# Minibinder replacements against a putative zinc ribbon protein

The binder covered a surface formed by helices and neighbouring loops of a putative zinc ribbon domain-containing protein from unclassified Bacteroidota. All structures and effects on binding described here were computed, and none has been tested experimentally.

Target sequence: MEKQICQSCGITLTEENKGLNADKSQNEEYCHYCFNYGEFTEPKMTLDLQIKKLSEMAISNFNLSEDEALTMAKKTLPKLKRWQH

Starting design, 79 residues: NEEEEEEREDRRMIRLARRALRRADEDNEESVFTLMVDTLFFLEERRKRRLRKGGGGEEEEVEEAIEMFMRRLERMAAQ

Backbone model:
């Protein structure tokens, strides 16, 4: 089984949420929230901002503590391809 | 009503995701994180749909996908 997750935000990639390449074929690395028509939808996004965004959503939706949300995001997101530089 | 049922489903998804997050260990932490992100975006899409349509009904195929997602959450939370 191949595990495919968006290399920008970490969502599981499905046939319905893959982003599109410039030629409208499906991108196999990024979801449509992060990647559309061959370009990142938020080209100025940074790892720190992505950590903050996902952490705030987790705190708001799951009532996690800030420490729990940041710890998970800081441990996982830096491993994604987009942020390994 | 339909809006109340959707809110009840959302609360259940939240409870299951929180349980899975609390049971995470070093062996499954990445999988649990991915499930959390899936859940966050799933809930966000449902909220946007409700705001745009004023709480219109959902297709039967969408309801089946929600139920299967909930079963995945239950399994992860029980592990």
């Amino acid at each position: 089984m191949e595990k495919q997750i968006c290399q920008s935000c970490g969502i599981t990639l499905t046939e319905e949420n893959k982003g599109l390449n410039a030629d409208k074929s499906q991108n196999e690395e990024y979801c449509h929230y992060c990647f559309n028509y061959g370009e990142f939808t938020e080209p100025k996004m940074t790892l720190d901002l992505q950590i903050k965004k996902l952490s705030e959503m987790a705190i708001s939706n799951f009532n996690l503590s800030e420490d729990e949300a940041l710890t998970m995001a800081k441990k996982t997101l830096p491993k994604l391809k987009r942020w390994q530089h | 009503n339909e809006e109340e049922e959707e809110e009840r489903e959302d609360r259940r998804m939240i409870r299951l995701a929180r349980r899975a997050l609390r049971r995470a260990d070093e062996d499954n932490e990445e999988s649990v994180f991915t499930l959390m992100v899936d859940t966050l975006f799933f809930l966000e899409e449902r909220r946007k749909r409700r705001l745009r349509k004023g709480g219109g009904g959902e297709e039967e195929e969408v309801e089946e996908a929600i139920e299967m997602f909930m079963r995945r959450l239950e399994r992860m939370a029980a592990q």

The binder's second helix supplied most of the starting contacts, while its first helix lay against target Phe62. Each trial was built on, and compared with, the best design so far.

## Trial 1: E29W

For the E29W variant, predicted binding was about the same. In the second helix, binder Glu29 had formed a salt bridge with target Lys75. Tryptophan instead packed against target Met72 and Lys75 and hydrogen-bonded to Thr76, while binder Glu26 took over the bridge. Two packing contacts elsewhere disappeared, so gains and losses may have cancelled. Glu29 stayed.

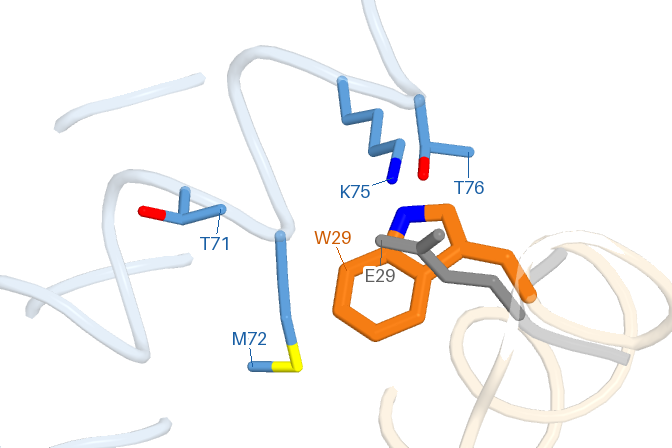
E29W beside target Met72, Lys75 and Thr76, with the old side chain gray, the new one orange and target residues blue. In every panel, a dashed line is a polar contact in that particular model; a bond that most other predictions lack is treated as absent in the text.

## Trial 2: E30F and L43I

Carrying E30F and L43I, the binder was predicted to attach less firmly. Binder Glu30 had paired with target Lys79, a salt bridge phenylalanine cannot make, while binder Leu43, further along the same helix, had no steady contact. The variant could not be placed reliably, and either replacement could have been responsible. Both were dropped.

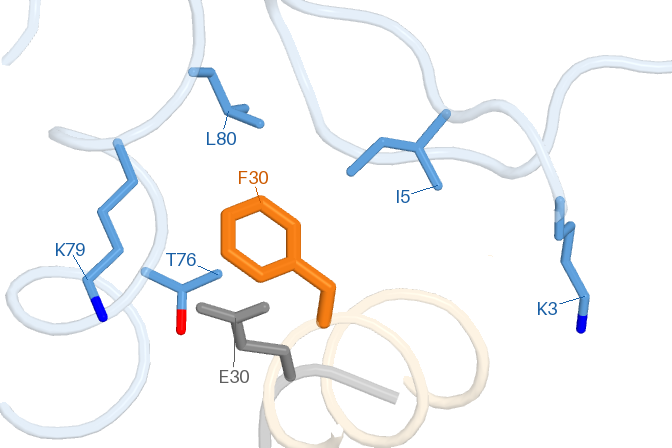
E30F near target Thr76, Lys79 and Leu80.

## Trial 3: F33Y

F33Y made little difference to modelled binding. Binder Phe33, in the second helix, had packed against target Met72, Ala73, Thr76 and Leu77. Tyrosine touched only Met72 and Lys75, perhaps shifting to accommodate its hydroxyl. New contacts from binder Val37 and Phe41 to target Leu54 and Met57 may have compensated. Phe33 was retained.

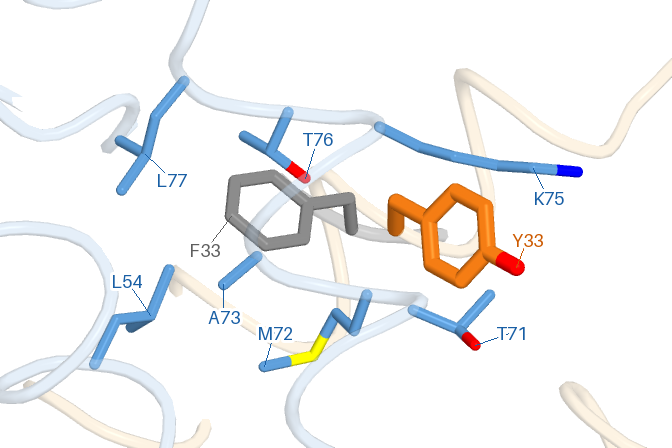
F33Y among target Leu54, Met72, Lys75 and Leu77.

## Trial 4: I14F

I14F seemed to hurt predicted binding. Binder Ile14 had rested on target Phe62 from the first helix, and the variant gave no trustworthy model of the complex. A larger, rigid ring may have fitted poorly there. The replacement was discarded.

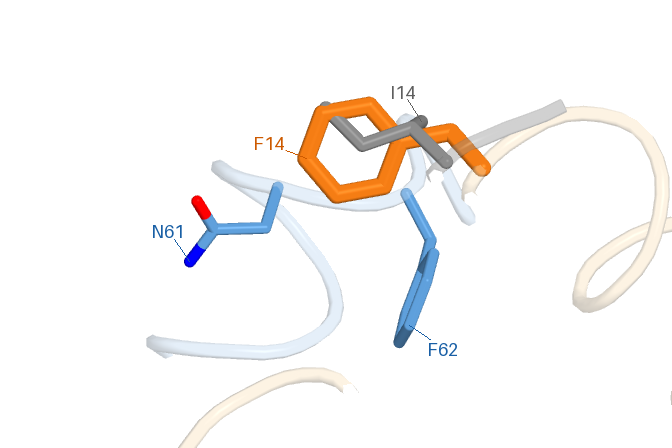
I14F beside target Asn61 and Phe62.

## Trial 5: L43F

Predicted engagement of the target waned with L43F. Binder Leu43 lay near target Asn61 and Phe62 without steadily touching either. With phenylalanine, the binder's position became uncertain, leaving no contacts to explain the decline. Leucine stayed.

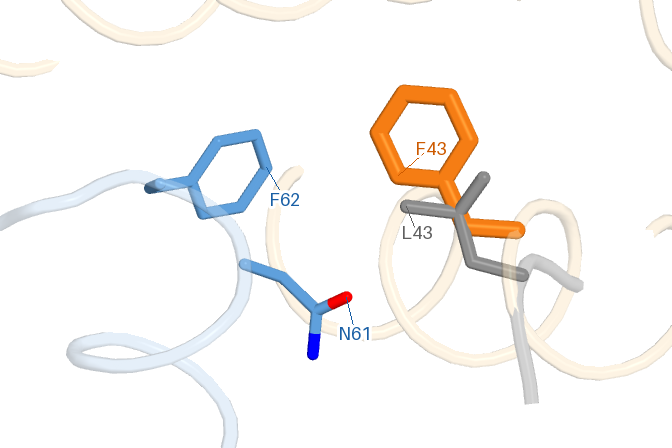
L43F near target Asn61 and Phe62.

## Trial 6: E29V and A77L

For the variant with E29V and A77L, the modelled interface bound better. Binder Val29 exchanged the salt bridge for packing against target Met72 and Lys75, whose long side chains offer nonpolar surface. Position 77, in the binder's third helix, made no steady contact before or after. Binder Phe33 also reached target Leu54, and binder Thr34 hydrogen-bonded to the backbone of target Gly10. Neither replacement was tested alone, and both were carried forward.

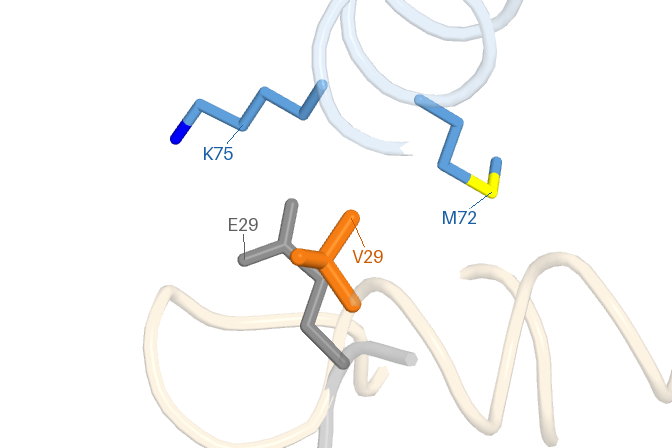
E29V beside target Met72 and Lys75.

## Trial 7: A17S

Carrying A17S, the binder was expected to attach about as firmly. Serine packed against target Phe62 from the first helix, just as alanine had. It was probably small enough to fit, but its hydroxyl found no target partner. Ala17 remained.

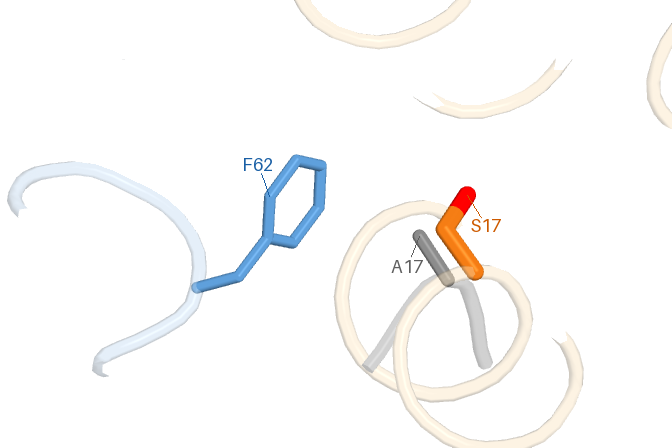
A17S against target Phe62.

## Trial 8: F41Y

F41Y made the binder bind better in the predictions. Both rings packed from the second helix against the target's loop residues Ile11 and Tyr33, and binder Leu40 lost its contact with target Ala58. A hydroxyl may suit this partly polar site, but no new hydrogen bond appeared, and the contacts did not explain the gain. Tyr41 was kept.

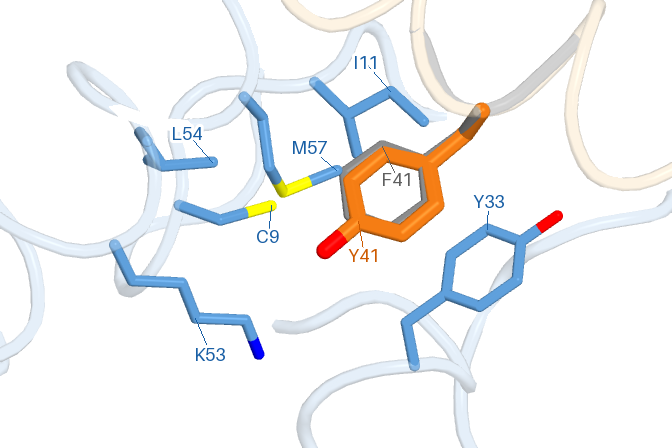
F41Y near target Ile11, Tyr33, Leu54 and Met57.

## Trial 9: E26D and D38N

Together, E26D and D38N seemed to weaken modelled binding. In a binder loop, Glu26 had only grazed target Lys75, whereas Asp26 formed a salt bridge with it. Binder Asn38 preserved the aspartate's packing and hydrogen bonds with target Thr12. Despite some further new contacts, binder Arg22 lost its bridge to target Glu68, and binder Glu30 left target Thr76. The cause could not be assigned to either replacement, and neither was kept.

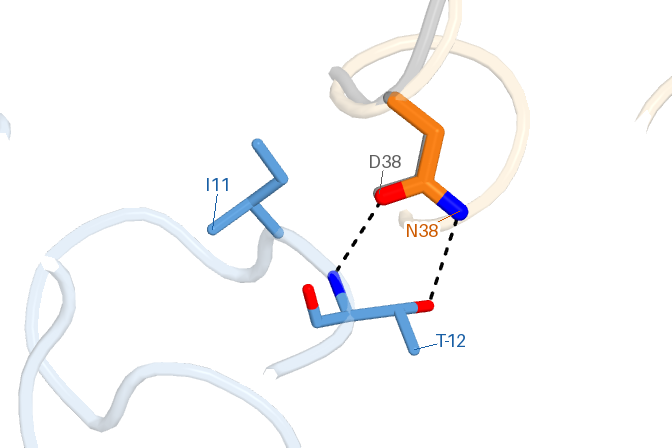
D38N beside target Ile11 and Thr12.

## Trial 10: E26K and L40K

With E26K and L40K, predicted engagement waned sharply. Binder position 26 still only brushed target Lys75, now with a like charge. Binder Leu40 had packed against target Met57, Asn61 and Phe62, but lysine kept only Met57, and the bridge from binder Arg22 broke. A charge on this largely nonpolar patch was a plausible cause, though its effect was not isolated. Both were dropped.

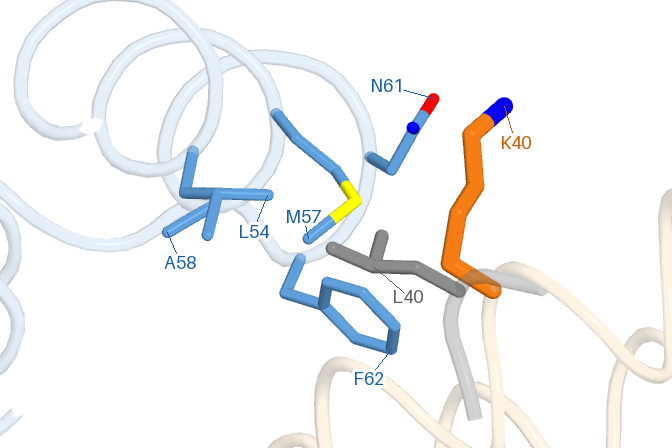
L40K near target Met57, Asn61 and Phe62.

## Trial 11: F33W

For the F33W variant, computed binding was far worse. Tryptophan kept all of the phenylalanine's partners and added a hydrogen bond to the backbone of target Cys9. However, binder Arg22 and Glu30 lost their contacts with target Glu68 and Thr76, respectively. The double ring may have been too bulky for the binder to seat well. Phe33 stayed.

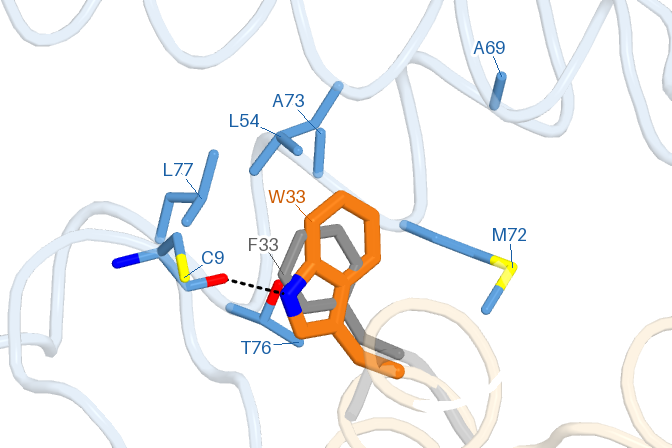
F33W among target Cys9, Leu54, Met72 and Leu77.

## Trial 12: T39I

Carrying T39I, the binder was predicted to hold with roughly equal firmness. Threonine and isoleucine both packed against target Phe62 from the second helix. A few contacts appeared elsewhere and one vanished, but exchanging a hydroxyl for more hydrocarbon apparently added little. It was not kept.

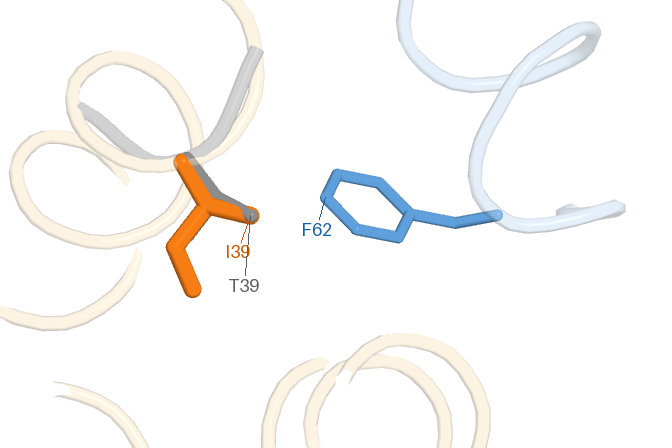
T39I against target Phe62.

## Trial 13: M36F

M36F made predicted binding far worse. Binder Met36, in the second helix, had packed against target Ala58 and Phe62, and no dependable arrangement emerged for the variant. Flexible methionine may have fitted a space that a rigid ring could not. Met36 was retained.

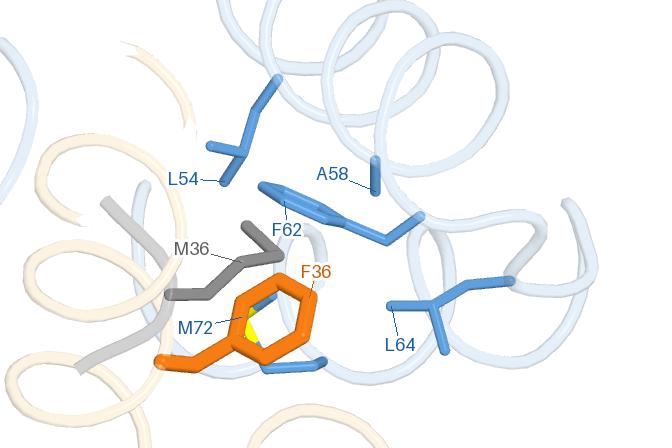
M36F near target Ala58, Phe62 and Leu64.

## Trial 14: I66M

I66M seemed to help modelled binding. Neither side chain, in the binder's third helix, steadily touched the target, so the contacts offered no explanation. Methionine may have improved the binder's own helix or core packing. It joined the best design so far.

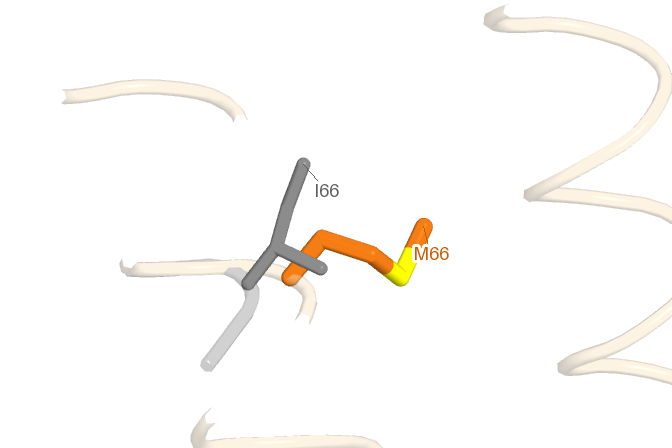
I66M, with no target residue close enough to be drawn.

## Trial 15: E45T

Computed engagement of the target waned with E45T. Binder Glu45, in the second helix, had both hydrogen-bonded to and packed against target Tyr33. Threonine kept only the hydrogen bond, suggesting that glutamate's length or charge mattered. Glu45 stayed.

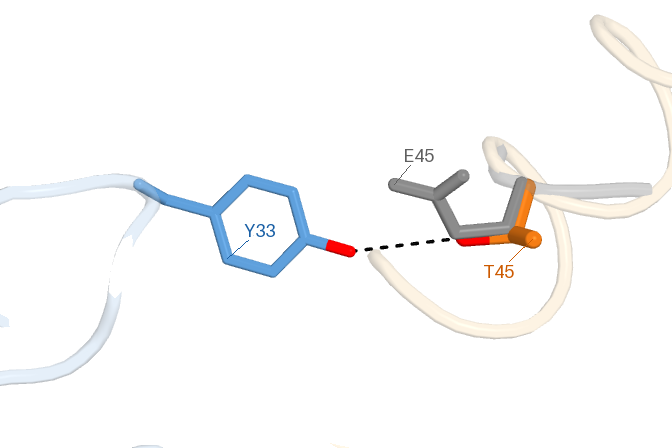
E45T beside target Tyr33.

## Trial 16: F33S

For the F33S variant, the interface was predicted to bind far worse. Serine touched only target Met72, giving up Leu54, Ala73, Thr76 and Leu77. Binder Val29, Glu30 and Thr34 each lost a contact too. New packing further along the helix apparently could not make up for the missing ring, and the replacement was discarded.

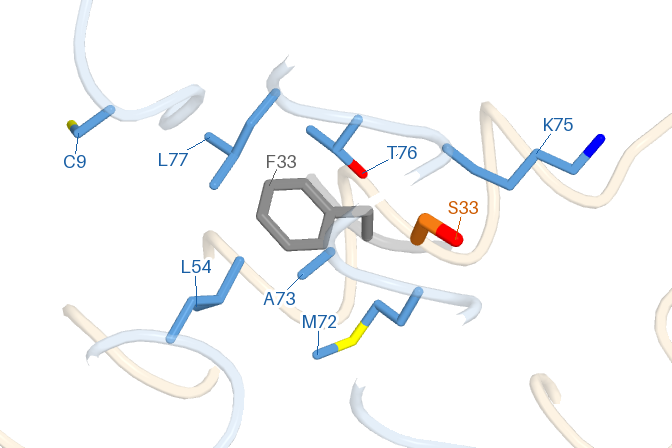
F33S among target Leu54, Met72, Thr76 and Leu77.

## Trial 17: T39L

Carrying T39L, the binder was expected to attach more firmly. Leucine still packed against target Phe62. Binder Val32 gained target Met72, although binder Leu21 lost target Leu64 and binder Glu61 approached the like-charged target Glu16. Unlike threonine and isoleucine, leucine does not branch next to the backbone, which may have suited the helix or the fit against the ring. It was kept.

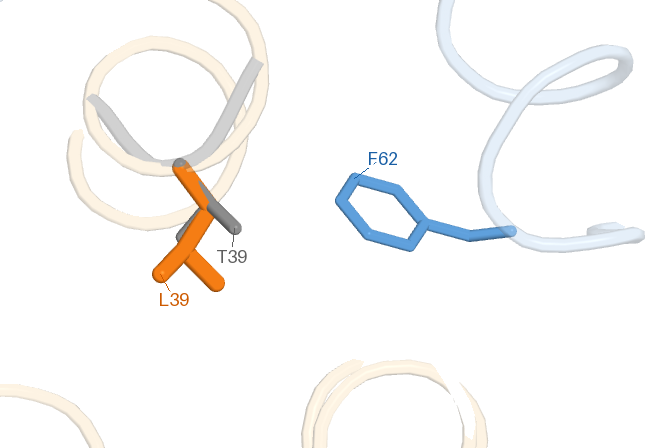
T39L against target Phe62.

## The resulting design

The best design overall carried E29V, T39L, F41Y, I66M and A77L. Its interface was modelled with confidence, and its predicted binding was far better than that of the starting design.

Final sequence: NEEEEEEREDRRMIRLARRALRRADEDNVESVFTLMVDLLYFLEERRKRRLRKGGGGEEEEVEEAMEMFMRRLERMLAQ

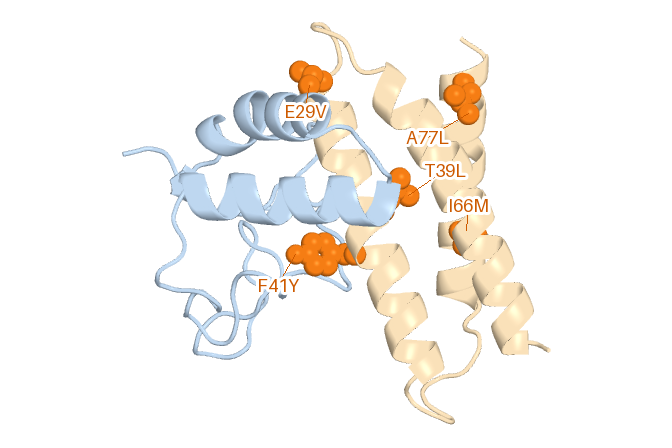
The final complex, with the target pale blue, the binder pale orange and the side chains that differ from the start as orange spheres.

## What the target wanted from a binder

The predictions favored a mostly aliphatic cluster around target Phe62, including binder Ile14, Leu21, Met36, Leu39, Leu40 and Leu43, with a small residue at 17. Phenylalanine at 14, 36 or 43 was disfavored, as was the pair of lysines at 26 and 40.

Against the target patch of Leu54, Met72, Ala73, Thr76 and Leu77, binder position 33 needed a single aromatic ring. Phenylalanine and tyrosine were comparable, while tryptophan and serine fared far worse. Binder Val29 extended the packing nearby, though its benefit was seen only together with Leu77 in the binder's third helix.

At the target's loops, the predictions favored binder Tyr41 over phenylalanine and Glu45 over threonine, both facing target Tyr33. Binder Thr34 and Asp38 hydrogen-bonded to target Gly10 and Thr12, respectively, and binder Arg22 and Glu30 bridged to target Glu68 and Lys79, although none of these was tested alone. Away from the interface, methionine was preferred to isoleucine at binder position 66.